# Substitutions in a minibinder against an Slp family lipoprotein

The target was an Slp family lipoprotein from Nitrospirota: MKRTYSITLTGFLCAVLSGCAPNAPFPPEVMEKVSPTFQFEAWRDAGPTNESGKSDAGIKVMLGGRIVQATKNGKGMVIVAEQLPIVNNPVYGPTEDVKRTGDHEFAFLYEGGLEPLDLMKGNRFIVVGTTTSRRPVLLNGIPKTEPFIIADCIHIWQTGGAEIAEFKEDAGGGYSPLPEKTHCVTKK

The starting design was an 85-residue minibinder: MTMEEYLAVVVDVLAEKISKKLGSPARYNPKGASSMPSEDEDTITHGYSLKLIVDGDRLRVLVQAKYDKATGEILKFKWMKIARR

A model of the two together, with the target as the first chain:
């Protein structure tokens, strides 16, 4: 006996997916082909050419960071960020790394709309996208060549510069939990 | 108007609303964050994450405010209190 009740149990779908879903803040199709061996420092330090021919362009990666600057251009938002490691499960966001050297800046293009609260300096994020050749960007009016990514999706914690750990996991008494937003570029 | 001038306008309104709702003075802690504005022909929208102090308690408040570019007046704003440690 078939019943429409089975399709009205979409509530069970949410519970099932929440209880057994992967720990990343993105669906599995976004995470597909993300390089498991990508290392930011190696990518940052790669020269303009290598013996294999091209730079490390064309690699799908997942990077954590905090926003330093956002600038609108004709294609969308160019975001300059400080890379932060993803040490644990990505659903907890990037973490502070106190033991590292050198410049950890990179930039990415998100070809779509982001809201003003998404773009606050110091917001933490995880971006999934594809590496390109380094590109010049303006950072506080000064040109700087940055390692560069074309973003597919971004997950943003709207911390406003605070660390994610400074916020309660649950909310009550008229308070909201820390807002989190996921944005993905629609194919154009 | 500068981003600082836009911020000052909304901070005064917000602090007054919170003070009335709680029955205690609310004061702005200058350590806040700014956002990149979203702008169209006639309006500009700013988002802020603000620290307020009410009766010794620290609050984090997210605010999104839309302004008339010609007058600097607030056309619309929303805010929420965010749970913090």
């Amino acid at each position: 006996m078939k019943r429409t009740y089975s399709i009205t149990l979409t509530g069970f779908l949410c519970a099932v997916l929440s209880g057994c879903a992967p720990n990343a803040p993105f669906p599995p199709e976004v995470m597909e082909k993300v390089s498991p061996t990508f290392q930011f420092e190696a990518w940052r330090d790669a020269g303009p050419t290598n013996e294999s021919g091209k730079s490390d362009a064309g690699i799908k990666v997942m990077l954590g960071g905090r926003i330093v600057q956002a600038t609108k251009n004709g294609k969308g938002m160019v975001i300059v960020a400080e890379q932060l490691p993803i040490v644990n499960n990505p659903v907890y966001g990037p973490t502070e790394d106190v033991k590292r050297t050198g410049d950890h800046e990179f930039a990415f293009l998100y070809e779509g709309g982001l809201e003003p609260l998404d773009l606050m300096k110091g917001n933490r994020f995880i971006v999934v996208g594809t590496t390109t050749s380094r590109r010049p960007v303006l950072l506080n009016g000064i040109p700087k060549t940055e390692p560069f990514i074309i973003a597919d999706c971004i997950h943003i914690w709207q911390t406003g510069g605070a660390e994610i750990a400074e916020f309660k996991e649950d909310a009550g008494g008229g308070y909201s939990p820390l807002p989190e937003k996921t944005h993905c570029v629609t194919k154009k | 108007m500068t981003m600082e001038e836009y911020l000052a306008v909304v901070v005064d309104v917000l602090a007054e609303k919170i003070s009335k709702k709680l029955g205690s003075p609310a004061r702005y802690n200058p350590k806040g964050a700014s956002s990149m504005p979203s702008e169209d022909e006639d309006t500009i929208t700013h988002g802020y994450s603000l620290k307020l102090i009410v009766d010794g308690d620290r609050l984090r408040v997210l605010v999104q405010a839309k302004y008339d570019k010609a007058t600097g007046e607030i056309l619309k704003f929303k805010w929420m209190k965010i749970a913090r440690r």

The site had two main parts. Binder strands 1 and 2 lay against a largely nonpolar patch around target P116, L119 and M120, while strand 4 ran along the target segment from E166 to P179. The structures and effects on binding described here were all predicted computationally, without experimental measurement. Each variant was compared with the baseline, the best design up to that point.

## 1. K81F

Binder K81, on strand 4, rested against target Y175 and shared a backbone hydrogen bond with target S176. With phenylalanine there, the variant ranked lower. It could not be placed reliably on the target, so no contacts were available to explain the decline.

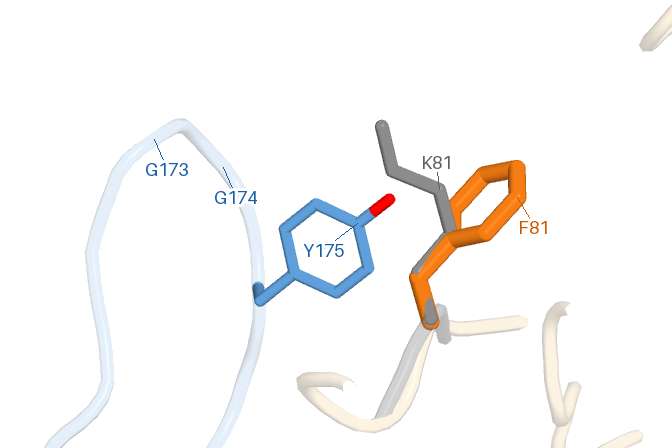
K81F overlaid on the earlier pose, with the old side chain in gray, the new one in orange and target G173, G174 and Y175 in blue. Dashes in these pictures mark polar contacts in a single prediction; the text follows the consensus of the predictions, so the two can differ.

## 2. S38L

On strand 1, binder S38 touched target P116. Substituting leucine gave a far higher predicted affinity, and this variant became the baseline. L38 kept the proline contact and also reached target M77 and L119, while binder S34 and M36 gained contacts nearby. The larger, nonpolar side chain probably covered a hydrophobic surface that serine had left exposed.

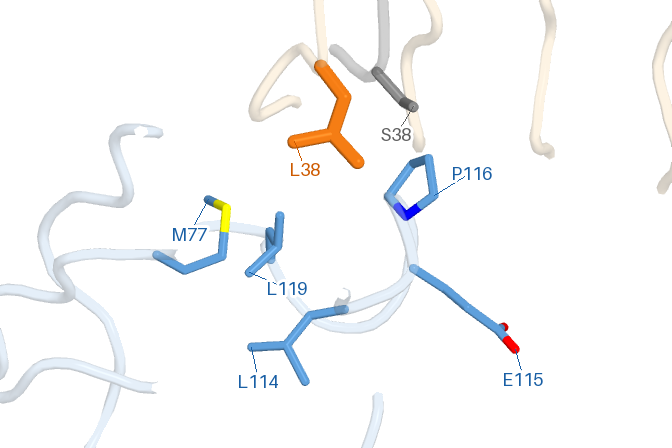
S38L with target M77, L114, E115, P116 and L119.

## 3. H46I

Binder H46, on strand 2, only grazed target P116. The isoleucine variant ranked higher, and H46I was carried forward with S38L. I46 was just as marginal to the interface. Elsewhere, binder A83 gained a backbone hydrogen bond with target K168, and binder S34 and M36 lost their recent gains. Direct contacts did not explain the improvement, although a β-branched residue may have stabilized the strand.

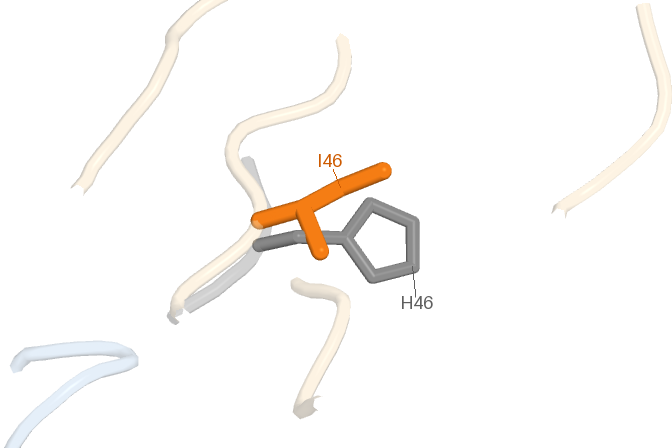
H46I, with no target residue near enough to be drawn.

## 4. K78Y

Tyrosine replaced binder K78, a strand 4 residue that formed a salt bridge with target E115. Predicted affinity was far lower. Y78 found no lasting partner, and binder L59 and K81 lost contact with target Y175, although binder R60 gained a salt bridge with target E166. Removing the positive charge opposite E115 was the likely cost.

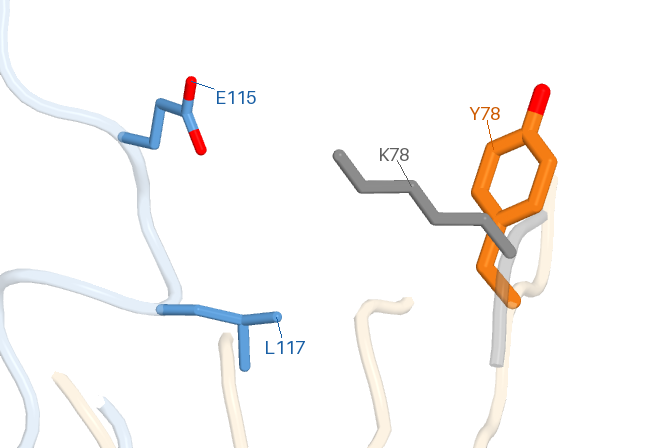
K78Y with target E115 and L117.

## 5. M80A

Binder M80, also on strand 4, lightly touched target S176 and P179. Shortened to alanine at this position, the design ranked far lower. No dependable bound arrangement emerged. The methionine may have supported local packing more than its light contacts suggested.

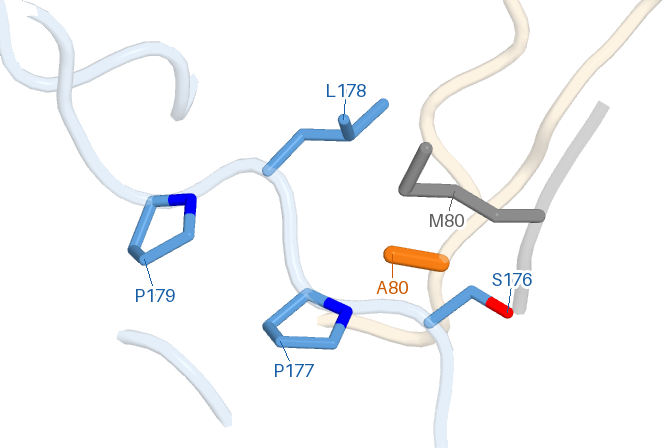
M80A beside target S176, P177, L178 and P179.

## 6. G47Y

Binder G47, on strand 2, lay just within reach of target P116, L117 and M120. Introducing tyrosine left predicted affinity far lower. Y47 pressed against P116 and L117, but binder M36, L38 and T45 lost their respective contacts with target A70, L119 and P116. The ring appeared to make its own contacts by displacing its neighbours from the patch.

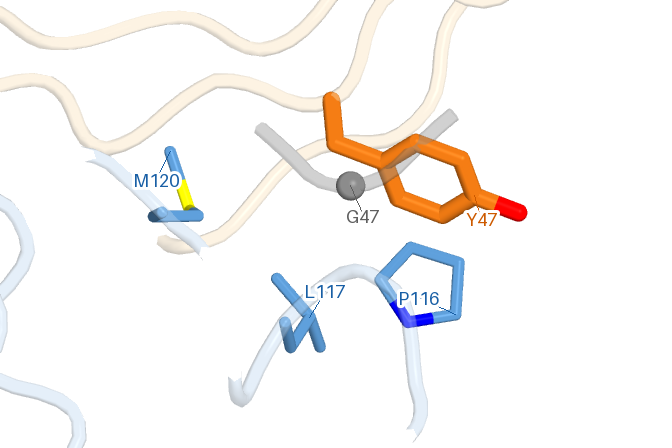
G47Y with target P116, L117 and M120.

## 7. R84G

Near the end of strand 4, binder R84 formed a salt bridge with target E166 and leaned on target F167. The glycine variant ranked about the same and was not retained. G84 only skimmed the target, and some contacts elsewhere were lost, while binder S34 gained a backbone hydrogen bond with target K121. This salt bridge apparently contributed little net benefit.

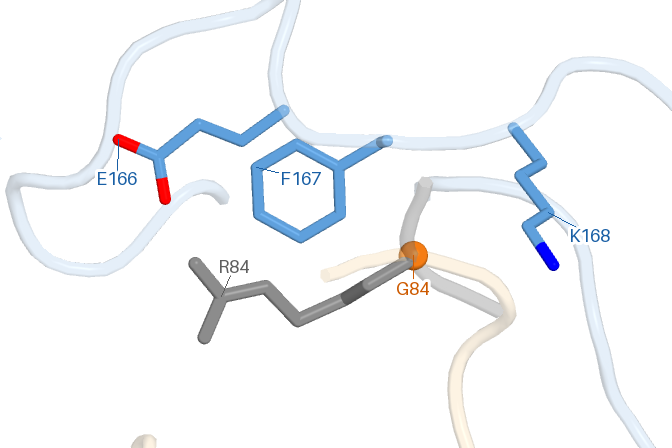
R84G with target E166, F167 and K168.

## 8. G47S

Serine was placed at binder G47, where strand 2 brushed target P116, L117 and M120. The variant ranked far lower, and its position on the target was uncertain. Since serine is small and polar, the result suggested that even a modest side chain was hard to accommodate here.

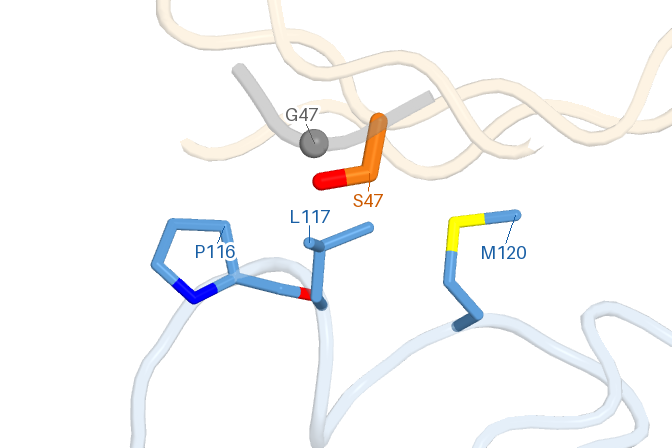
G47S with target P116, L117 and M120.

## 9. A83G

Binder A83, on strand 4, made backbone hydrogen bonds with target K168 and S176 and nestled among target K168, A171 and Y175. Predicted affinity was far lower with glycine. G83 made only faint contact with target F167 and Y175, and binder L59 and K81 both lost their packing against Y175. Removing the methyl group probably cost packing and loosened the backbone that supplied the hydrogen bonds.

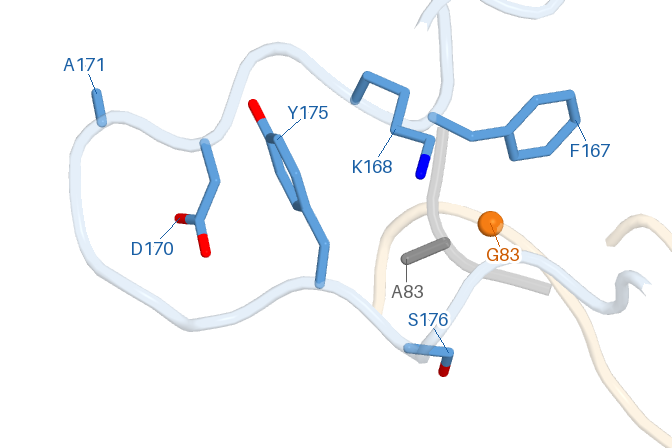
A83G among target F167, K168, D170, A171, Y175 and S176.

## 10. G47L

Leucine replaced binder G47, next to the nonpolar target residues P116, L117 and M120. This variant ranked far lower and yielded no trustworthy model of the complex. Aromatic, small polar and aliphatic side chains had all fared badly, implying that the position needed glycine's minimal size or its backbone freedom.

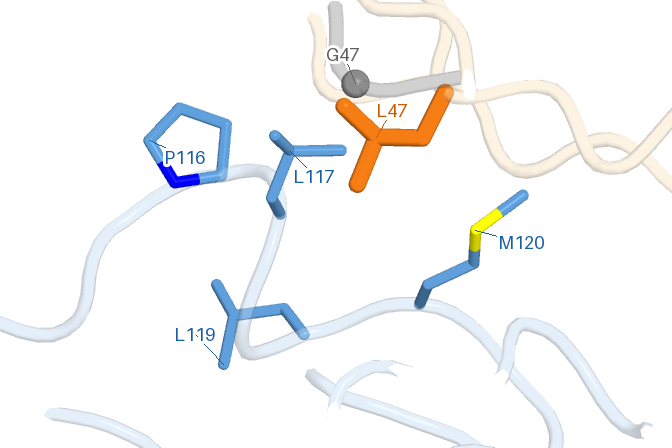
G47L with target P116, L117, L119 and M120.

## 11. K81I

Binder K81, still against target Y175 and backbone-bonded to target S176, was changed to isoleucine. Predicted affinity was higher, and K81I joined S38L+H46I in the baseline.

I81 itself had no persistent target contact, but the interface shifted. Binder S49 gained packing and a hydrogen bond to the backbone of target G160, and binder R60 moved from target F167 to A162. Binder L59 left target Y175, and binder A83 lost its hydrogen bond with target K168. The benefit was probably indirect. Isoleucine's β-branched shape may have suited the strand better than lysine or phenylalanine, although K81F had been tested on an earlier baseline.

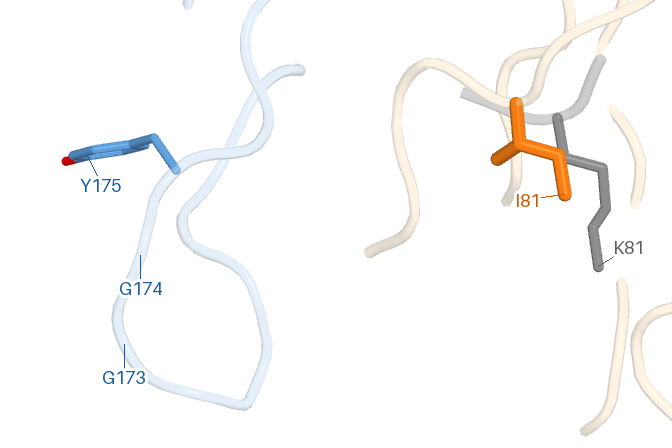
K81I with target G173, G174 and Y175.

## 12. R84Y

In the new baseline, binder R84 no longer engaged the target consistently. Substituting tyrosine left the ranking essentially unchanged, and arginine was kept. Y84 formed a hydrogen bond with target G174, but only between backbones. As with R84G, the side chain seemed to matter little.

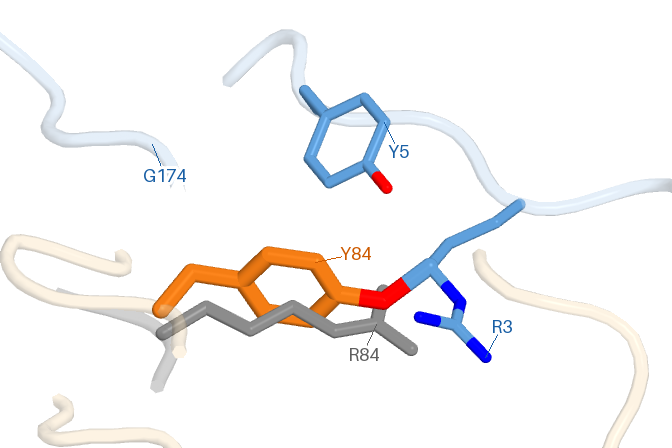
R84Y, with the earlier binder overlaid on the new pose beside target R3, Y5 and G174.

## 13. V63A

Binder V63, on strand 3, made glancing contact with target L117. The alanine variant ranked about level with the baseline, which stayed in place. A63 touched L117 just as lightly, suggesting that valine's extra bulk had added little to the interface.

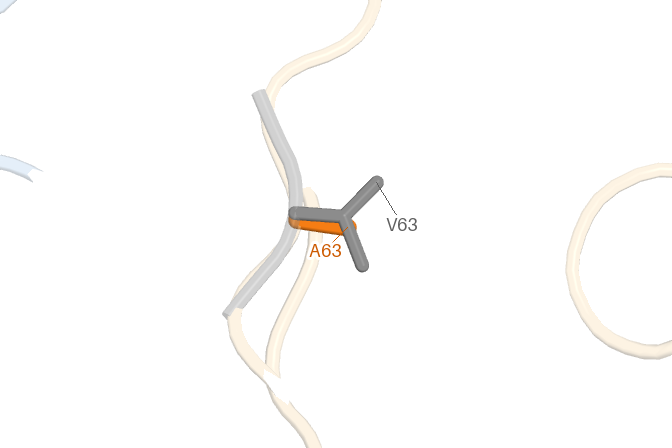
V63A, with no target residue within drawing distance.

## 14. K51R

Arginine replaced binder K51, which formed a salt bridge from strand 2 to target E166. Predicted affinity was much the same, and the substitution was not adopted. R51 preserved the bridge, although binder R60 lost contact with target A162. Either positive side chain appeared adequate.

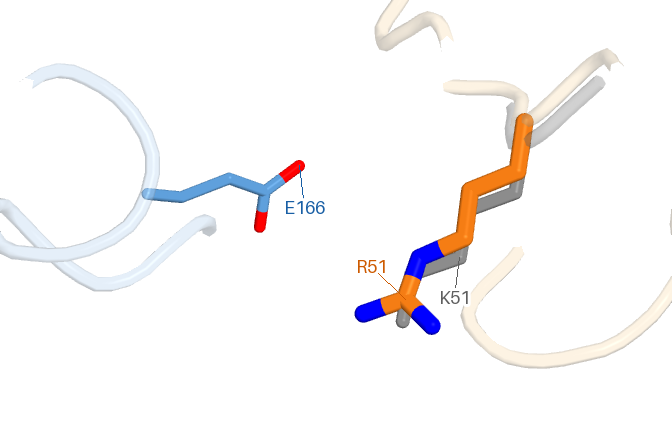
K51R with target E166.

## 15. Y48R

Binder Y48, on strand 2, sat at the fringe of target L117 and M120. With arginine in its place, the variant ranked far lower. R48 retained only a slight contact with L117, while binder M36 shifted from target P116, L119 and M120 to target T71 and M77. The tyrosine may have supported the sheet in a shape that held M36 on the hydrophobic patch.

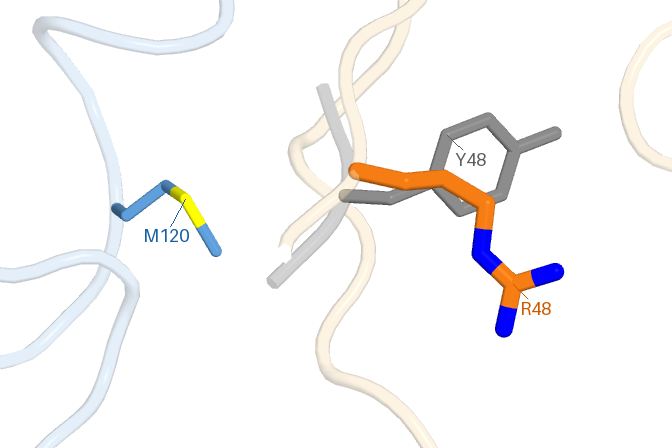
Y48R with target M120.

## 16. K78R

Binder K78 paired with target E115 while lying near the like charge of target K181. Changing it to arginine made no appreciable difference to the ranking, and lysine remained. R78 kept both the salt bridge and the proximity to K181. Together with K78Y, this suggested that positive charge mattered more than which basic residue supplied it.

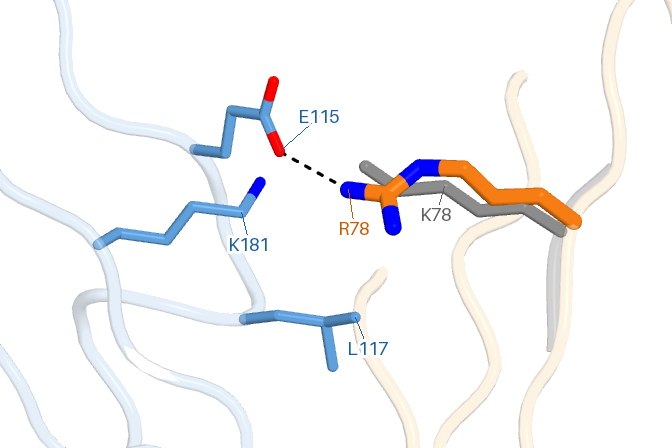
K78R with target E115, L117 and K181.

## The final design and the target's preferences

The best design carried S38L+H46I+K81I and ranked far higher than the start, with a confidently predicted interface: MTMEEYLAVVVDVLAEKISKKLGSPARYNPKGASSMPLEDEDTITIGYSLKLIVDGDRLRVLVQAKYDKATGEILKFKWMIIARR

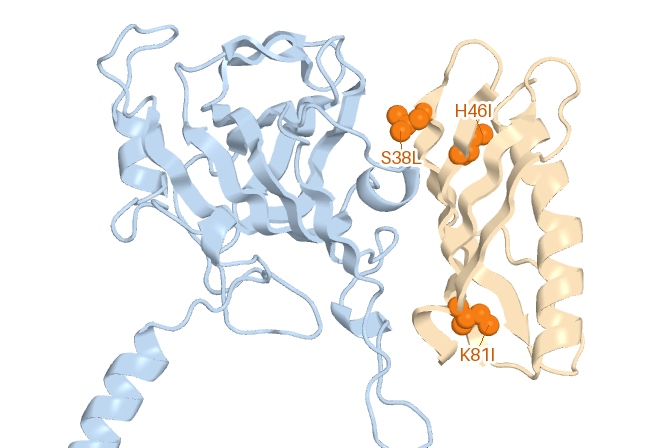
The final complex, with the target in pale blue, the binder in pale orange and the S38L+H46I+K81I side chains as orange spheres.

The predictions favored nonpolar coverage of target M77, P116, L117, L119 and M120. Binder M36, L38 and L62 supplied it, assisted by T45, S49 and Q64, and leucine at position 38 gave the clearest gain. On strand 4, binder M80, I82 and A83 covered target F167 and P179. Several of these positions were never varied, so their roles rested on modelled contacts alone.

Around this surface, the models favored complementary charge: lysine or arginine at binder position 78 opposite target E115, and either at position 51 opposite target E166. Binder R60 also paired with E166, and binder D40 with target K72. Isoleucine was preferred at binder positions 46 and 81 despite little direct contact, whereas positions 63 and 84 tolerated the substitutions tried.

The binder changes to avoid, according to the predictions, were adding a side chain at G47, trimming M80 or A83, replacing Y48 with arginine, and placing tyrosine at position 78 or phenylalanine at position 81.